Nanobody substitutions against a Streptomyces three-helix bundle protein

The target is a three-helix bundle dimerization domain-containing protein from Streptomyces.

Target sequence: MKLGERPPEGRLRCRMTESEEDAPTIRLVAERLMQAHPHLDDGLVQGSVRTAYEELRYARVRTYLPVLMERRAKDLLASNERDERDA

Starting nanobody, numbered sequentially along the chain: QVQLQESGGGLVQAGGSLRLSCAASGTIENIDYAGWYRQAPGKERELVAGISRGGSTNYADSVKGRFTISRDNAKNTVYLQMNSLKPEDTAVYYCAVFEGLPGEGYFDRIYWGQGTQVTVSS

Predicted starting complex, target first:
Amino acid sequence: MKLGERPPEGRLRCRMTESEEDAPTIRLVAERLMQAHPHLDDGLVQGSVRTAYEELRYARVRTYLPVLMERRAKDLLASNERDERDA
Amino acid sequence: QVQLQESGGGLVQAGGSLRLSCAASGTIENIDYAGWYRQAPGKERELVAGISRGGSTNYADSVKGRFTISRDNAKNTVYLQMNSLKPEDTAVYYCAVFEGLPGEGYFDRIYWGQGTQVTVSS
């Protein structure tokens, strides 16, 4: 990584600034999934949604970010649900 | 002003094991969610494993059954035990810790480590 150039500088600033712009979307998805999974740890749901955002925030087509983020977060949570059933 | 110190990476042969550690220091009161992420050359960063403050975990399908995440709250440290390593696991592994306000629908503070290289030779 080159210090002070392109993605790292913009990413550090964007991580603080872009997440503020995307905060309503992240919150909406997290709230929806917490309602859909009332027995899951809220921190796990919130962490999974934020993880999906971090994986997808640099995607070429940001218009679909809310939908893709929710889908990815559901996939991450489905893995946890299967583990709990098998236990 | 949180610092993450990653350790445990290196070169290992396929089938081997490594244990990654991520120690958080500074003024963080609680780690509400923490995770290990990886990025291979030419690929996007992806979740490997995550763990909540309550101990609930999630895993990427590709590592499930081989990797185990855990945390030691007294040491503010998150671990990733990696067993049965494959060449496909070769990547830079990043620790991240998430901190947010109670009742919020997201975490507003993310702290990332600088990354540690894991190389699995066949």

All structures and binding outcomes described here are computed predictions, not measurements.

The first step changes the binder's serine 56 to asparagine in CDR2 and phenylalanine 107 to tyrosine in CDR3, and the pair underperforms the starting design in silico. Asn56 stays against target Asp41 but leaves Leu44. Tyr107 retains target Gln46 while losing Gly43, Gly47 and a backbone hydrogen bond to Arg50. Either substitution could be responsible, and neither is kept.

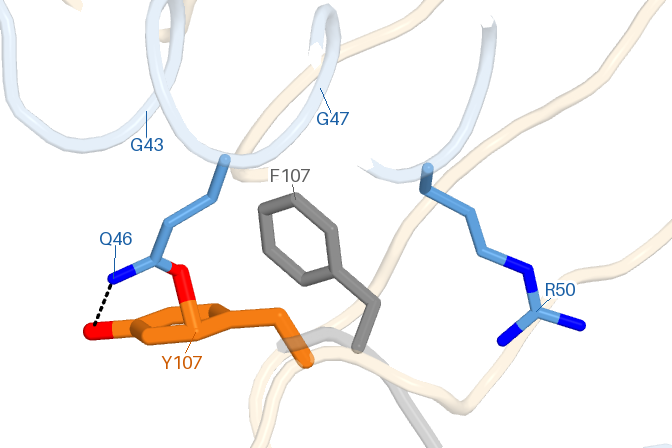
Phenylalanine 107 to tyrosine near target Gly43, Gln46, Gly47 and Arg50, with the old side chain gray, the new one orange and target residues blue. The close-ups each come from a single predicted structure, whose polar contacts are dashed; the text counts only contacts that most of the models share.

Changing tyrosine 106 to aspartate in CDR3 makes no appreciable difference in silico. The tyrosine rests against target Ala23, Ile26 and Arg27, whereas the aspartate finds no lasting partner. The ring's contacts therefore seem dispensable in this design, which stays as it was.

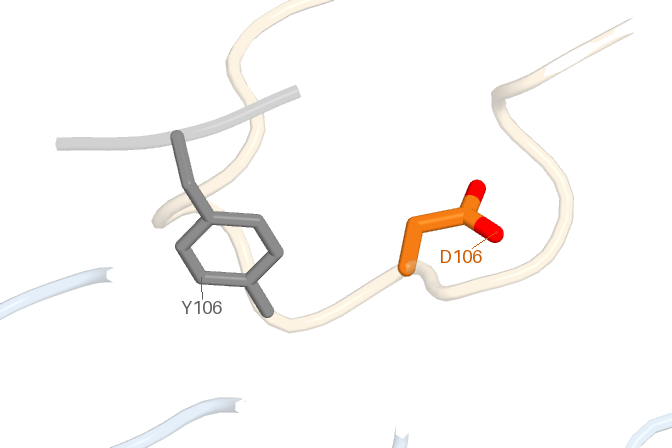
Tyrosine 106 to aspartate, with the old binder overlaid on the new pose and no target residue near enough to draw.

With tyrosine 106 to serine, the variant again performs on a par with the starting design and is not adopted. The short serine only grazes target Arg27, while the binder's framework Lys64 gains contact with target Ser79 and Asp83.

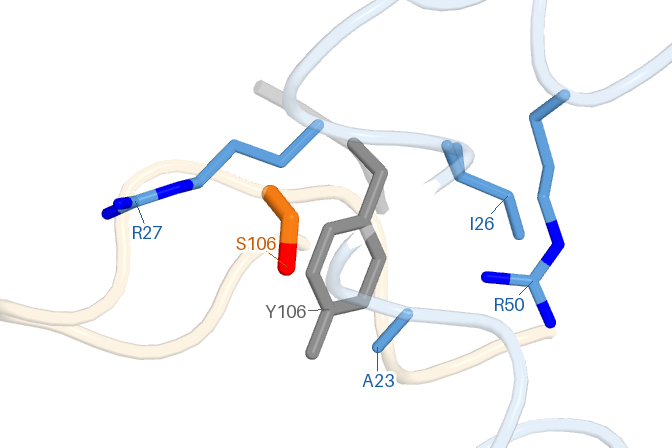
Tyrosine 106 to serine, with target Ala23, Ile26, Arg27 and Arg50.

Serine 52 to proline, in CDR2, underperforms in silico and is dropped. The serine hydrogen-bonds to Asp41 in a target loop and touches Leu44 in the adjoining helix. The proline variant cannot be placed reliably, so any cause is inferred: proline lacks the hydroxyl and also constrains the backbone.

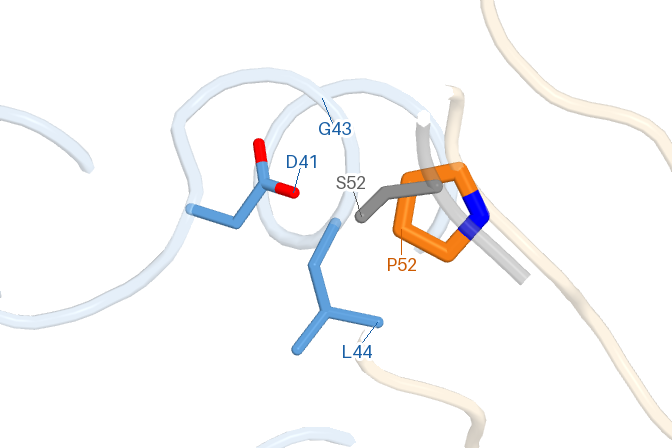
Serine 52 to proline, with target Asp41, Gly43 and Leu44.

The next step combines tyrosine 106 to phenylalanine with phenylalanine 107 to isoleucine, and it outperforms the starting design in silico. The ring at 106 moves from target Ala23 and Ile26 to Glu31 and Met34, keeping Arg27. Ile107 lies against target Gln46, and its backbone hydrogen-bonds there instead of to Arg50; the backbone of binder Gly105 also bonds to Gln46. The loop may be better seated, although this step cannot divide the credit. Both substitutions are carried forward.

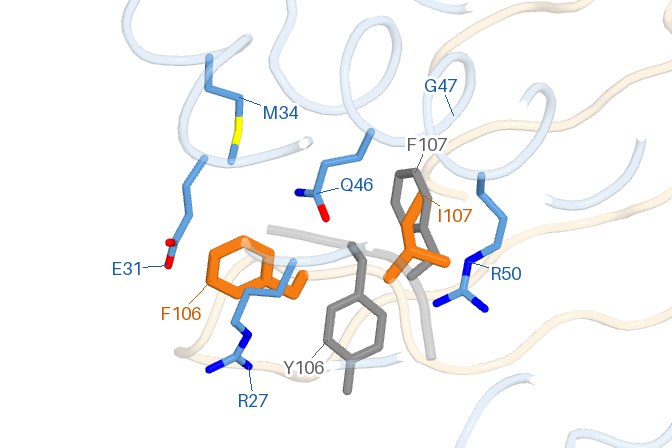
Tyrosine 106 to phenylalanine and phenylalanine 107 to isoleucine, with the old binder overlaid on the new pose, near target Arg27, Glu31, Met34, Gln46 and Arg50.

Phenylalanine 98 to serine, in CDR3, underperforms the best design so far by a wide margin. The phenylalanine covers target Gly47 and Arg50, and without it the model settles on no dependable arrangement. Glycine leaves a helix surface open to a flat ring, and serine is probably too small to fill that space.

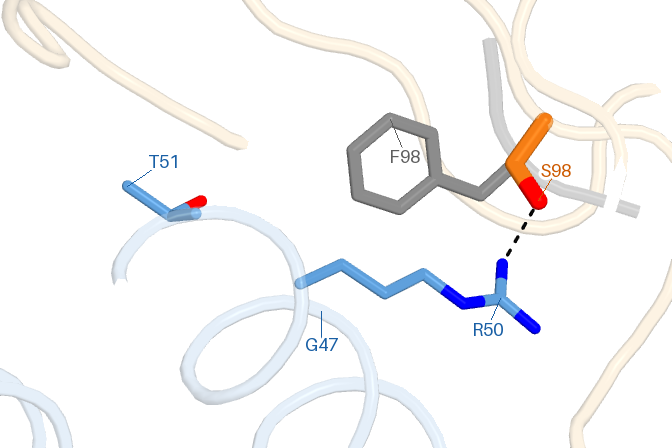
Phenylalanine 98 to serine, with target Gly47, Arg50 and Thr51.

Phenylalanine 98 to tyrosine also underperforms in silico, though less severely. The ring keeps target Arg50 but loses Gly47, and the salt bridge from binder Glu104 to target Arg27 disappears. The added hydroxyl may disturb the ring's fit. Phe98 is retained.

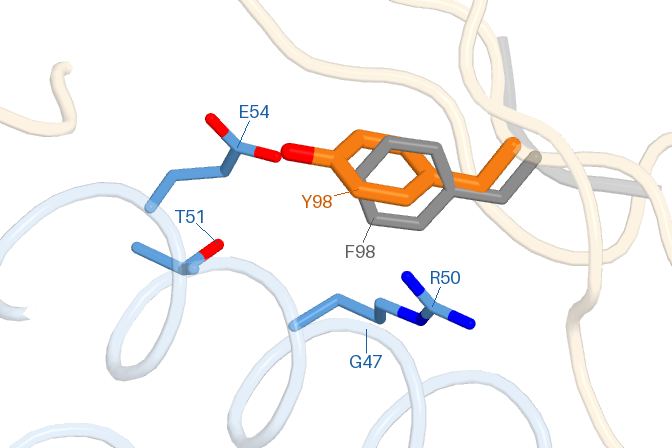
Phenylalanine 98 to tyrosine, with target Gly47, Arg50, Thr51 and Glu54.

Substituting serine 52 to aspartate gives a variant that greatly underperforms in silico. Ser52 sits against target Gly43 and Leu44 while bonding to Asp41, and no trustworthy complex emerges with the aspartate. Placing a carboxylate beside that of Asp41 would plausibly turn a hydrogen bond into repulsion.

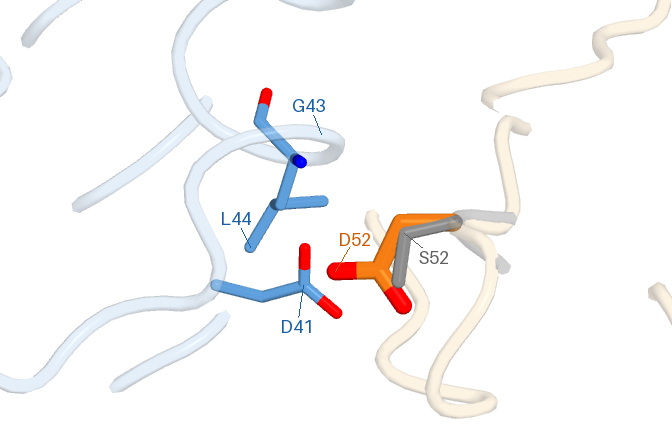
Serine 52 to aspartate, with the variant overlaid on the earlier pose, near target Asp41, Gly43 and Leu44.

Aspartate 32 to tyrosine, in CDR1, outperforms the best design so far and is carried forward. The aspartate hardly reaches target Gly43, whereas the tyrosine lies against both Gly43 and Gln46. The ring probably helps by covering more of the helix, and it also removes a negative charge near target Asp42.

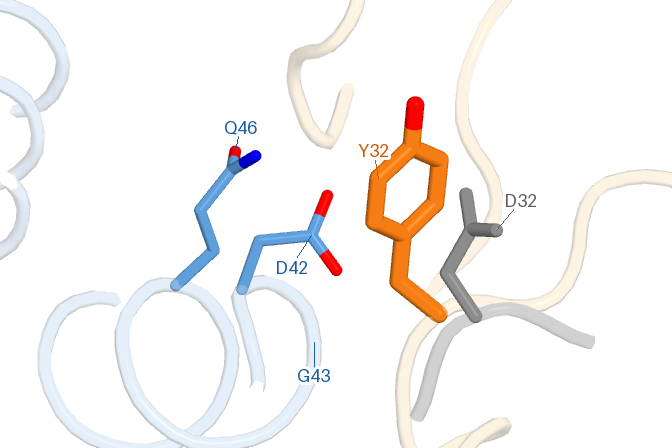
Aspartate 32 to tyrosine, with target Asp42, Gly43 and Gln46.

Serine 56 to asparagine together with isoleucine 107 to valine leaves performance in silico essentially level. Asn56 gains a hydrogen bond to target Asp41 but loses Leu44, and the shorter Val107 has no persistent contact. The pose shifts, and binder Asp108 forms a salt bridge with target Arg50 as Gly105 releases Gln46. Gains and losses may cancel, and the pair is not adopted.

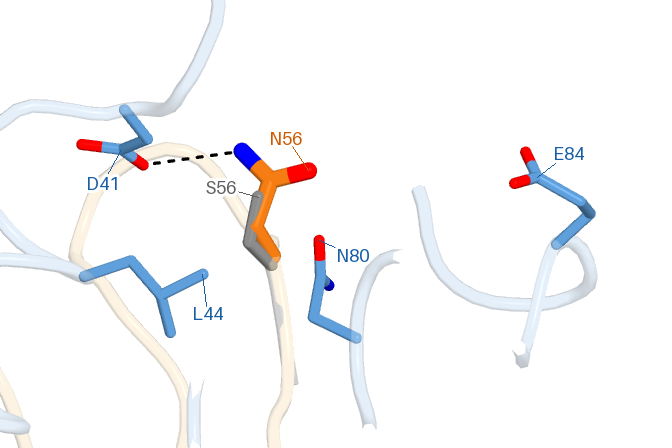
Serine 56 to asparagine, with target Asp41, Leu44, Asn80 and Glu84.

A variant carrying serine 52 to tyrosine and serine 56 to glycine underperforms heavily in silico. Both serines contact target Asp41 and Leu44, and the variant's placement is too uncertain to interpret. Tyrosine may crowd the site and glycine may loosen CDR2, but their effects are not separated.

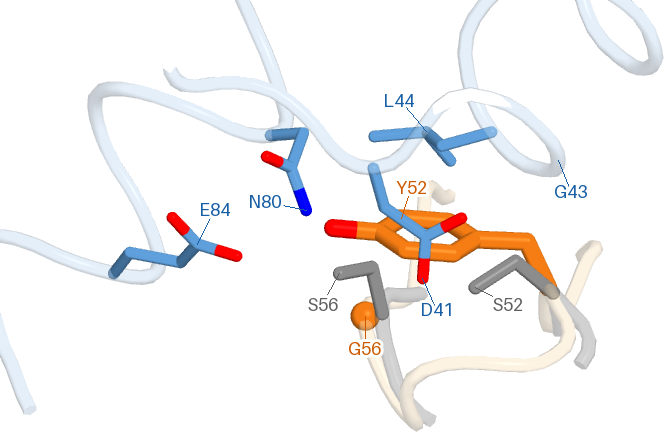
Serine 52 to tyrosine and serine 56 to glycine, with the variant overlaid on the earlier pose, near target Asp41, Gly43, Leu44, Asn80 and Glu84.

Isoleucine 110 to threonine, in CDR3, outperforms in silico and joins the best design so far. The isoleucine lies against target Arg50 and Glu54, while the threonine merely brushes Arg50, and several contacts elsewhere also lapse. A small polar residue may suit these charged neighbors, but the contacts do not explain the gain.

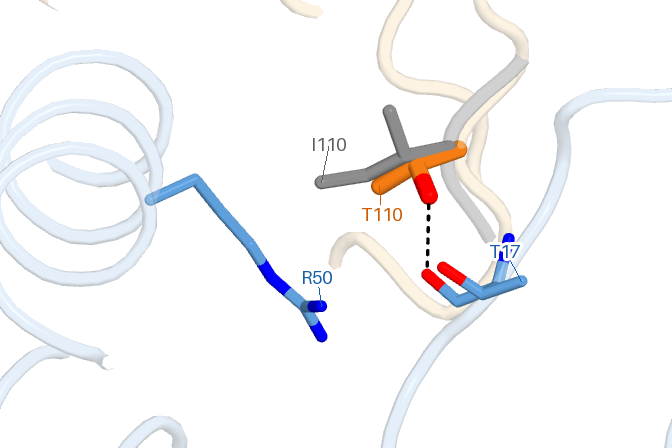
Isoleucine 110 to threonine, with the old binder overlaid on the new pose, near target Thr17 and Arg50.

Tyrosine 33 to histidine, in CDR1, underperforms by a large margin. The tyrosine spans target Leu44 and Gly47, whereas the smaller, more polar histidine reaches only Gly47. Covering the hydrophobic leucine appears to matter, and Tyr33 stays.

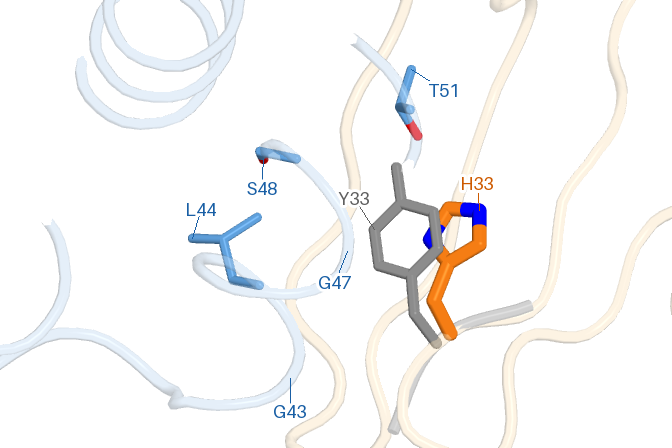
Tyrosine 33 to histidine, with target Gly43, Leu44, Gly47, Ser48 and Thr51.

The step from phenylalanine 106 to glutamate underperforms in silico. The ring's contacts with target Arg27, Glu31, Met34 and Gln46 give way to a backbone hydrogen bond with Arg27. Binder Gly105 loses its bond to Gln46, and binder Arg53 its salt bridge with target Asp42. Since aspartate was tolerated at 106 earlier, the cost may be specific to the rearranged loop.

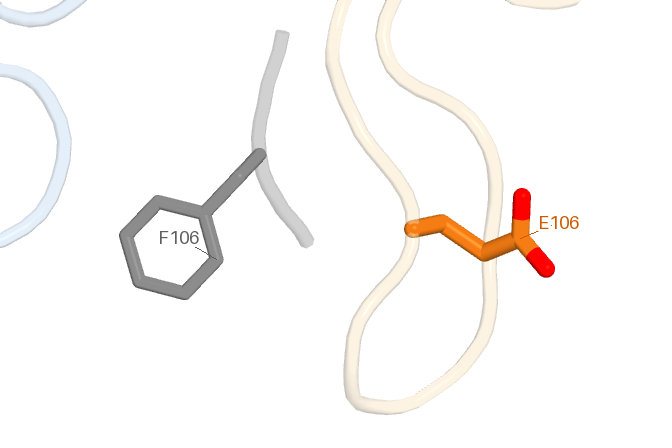
Phenylalanine 106 to glutamate, with the old binder overlaid on the new pose and no target residue near enough to draw.

Glycine 105 to asparagine with phenylalanine 106 to tryptophan underperforms the best design so far. The tryptophan reaches target Ile26 and Ala30 and keeps Arg27 and Gln46, but leaves Glu31 and Met34. Asn105 only skims Arg27. The pose shifts, and the backbone bonds from binder positions 105 and 107 to Gln46 are lost, perhaps because of the added bulk at either substituted site.

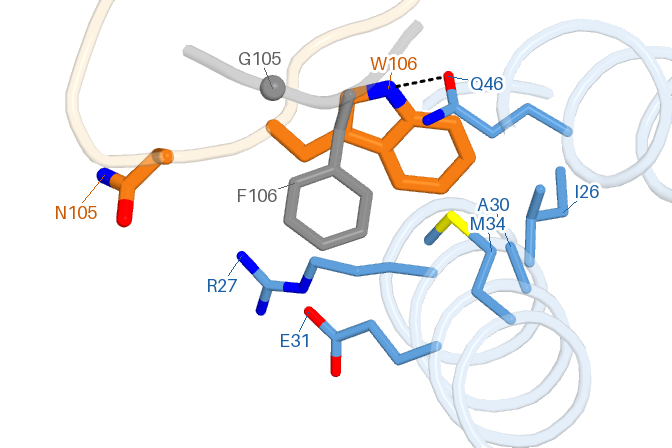
Glycine 105 to asparagine and phenylalanine 106 to tryptophan, with target Ile26, Arg27, Ala30, Glu31, Met34 and Gln46.

In silico, asparagine 58 to leucine in CDR2 underperforms and is set aside. Leucine touches target Leu44, Ser48 and Asn80 but cannot reproduce the asparagine's hydrogen bond to Ser48. Binder Tyr32 also leaves target Gly43 and Gln46, so the added nonpolar contact seems to cost fit elsewhere.

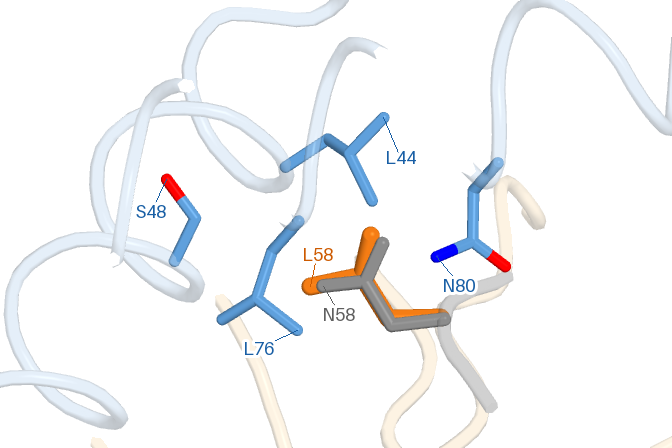
Asparagine 58 to leucine, with target Leu44, Ser48, Leu76 and Asn80.

Phenylalanine 106 to tyrosine roughly matches the best design so far and is not adopted. The tyrosine keeps target Arg27 but gives up Glu31, Met34 and Gln46. Those ring contacts thus seem inessential, which hints that Ile107 contributed more to the earlier paired gain.

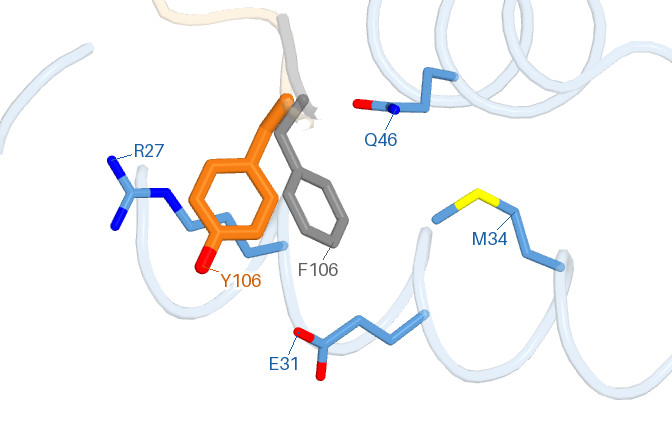
Phenylalanine 106 to tyrosine, with target Arg27, Glu31, Met34 and Gln46.

The best design overall carries aspartate 32 to tyrosine, tyrosine 106 to phenylalanine, phenylalanine 107 to isoleucine and isoleucine 110 to threonine. It far outperforms the starting design in silico, and its interface is predicted with confidence.

Final sequence: QVQLQESGGGLVQAGGSLRLSCAASGTIENIYYAGWYRQAPGKERELVAGISRGGSTNYADSVKGRFTISRDNAKNTVYLQMNSLKPEDTAVYYCAVFEGLPGEGFIDRTYWGQGTQVTVSS

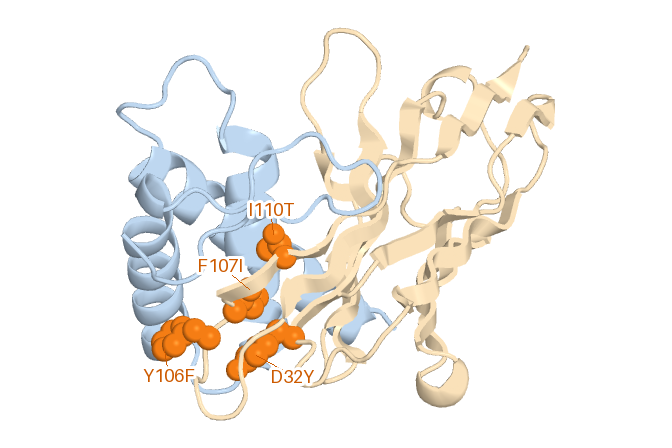
The final complex, with the target pale blue, the binder pale orange and side chains that differ from the start as orange spheres.

The predictions favor a binder that covers the target helix from Gly43 to Arg50 with aromatic rings: Tyr32 over Gly43 and Gln46, Tyr33 over Leu44 and Gly47, and Phe98 against Arg50. In CDR2 they favor compact polar side chains, with Ser52 bonding to target Asp41 and Asn58 to target Ser48. In CDR3, Gly105 and Ile107 hold target Gln46 through their backbones, position 106 accepts phenylalanine or tyrosine, and threonine is preferred to isoleucine at 110. Framework residues Tyr37, Leu47, Lys64 and Trp112 extend the interface to target Thr51, Glu55, Asp83 and Glu54, respectively, though they were not varied.

The predictions disfavor smaller or more polar replacements for the binder's rings at 33 and 98, aspartate or proline at 52, leucine at 58 and, in the improved loop, glutamate at 106. They also count against enlarging 105 and 106 together, or pairing tyrosine at 52 with glycine at 56.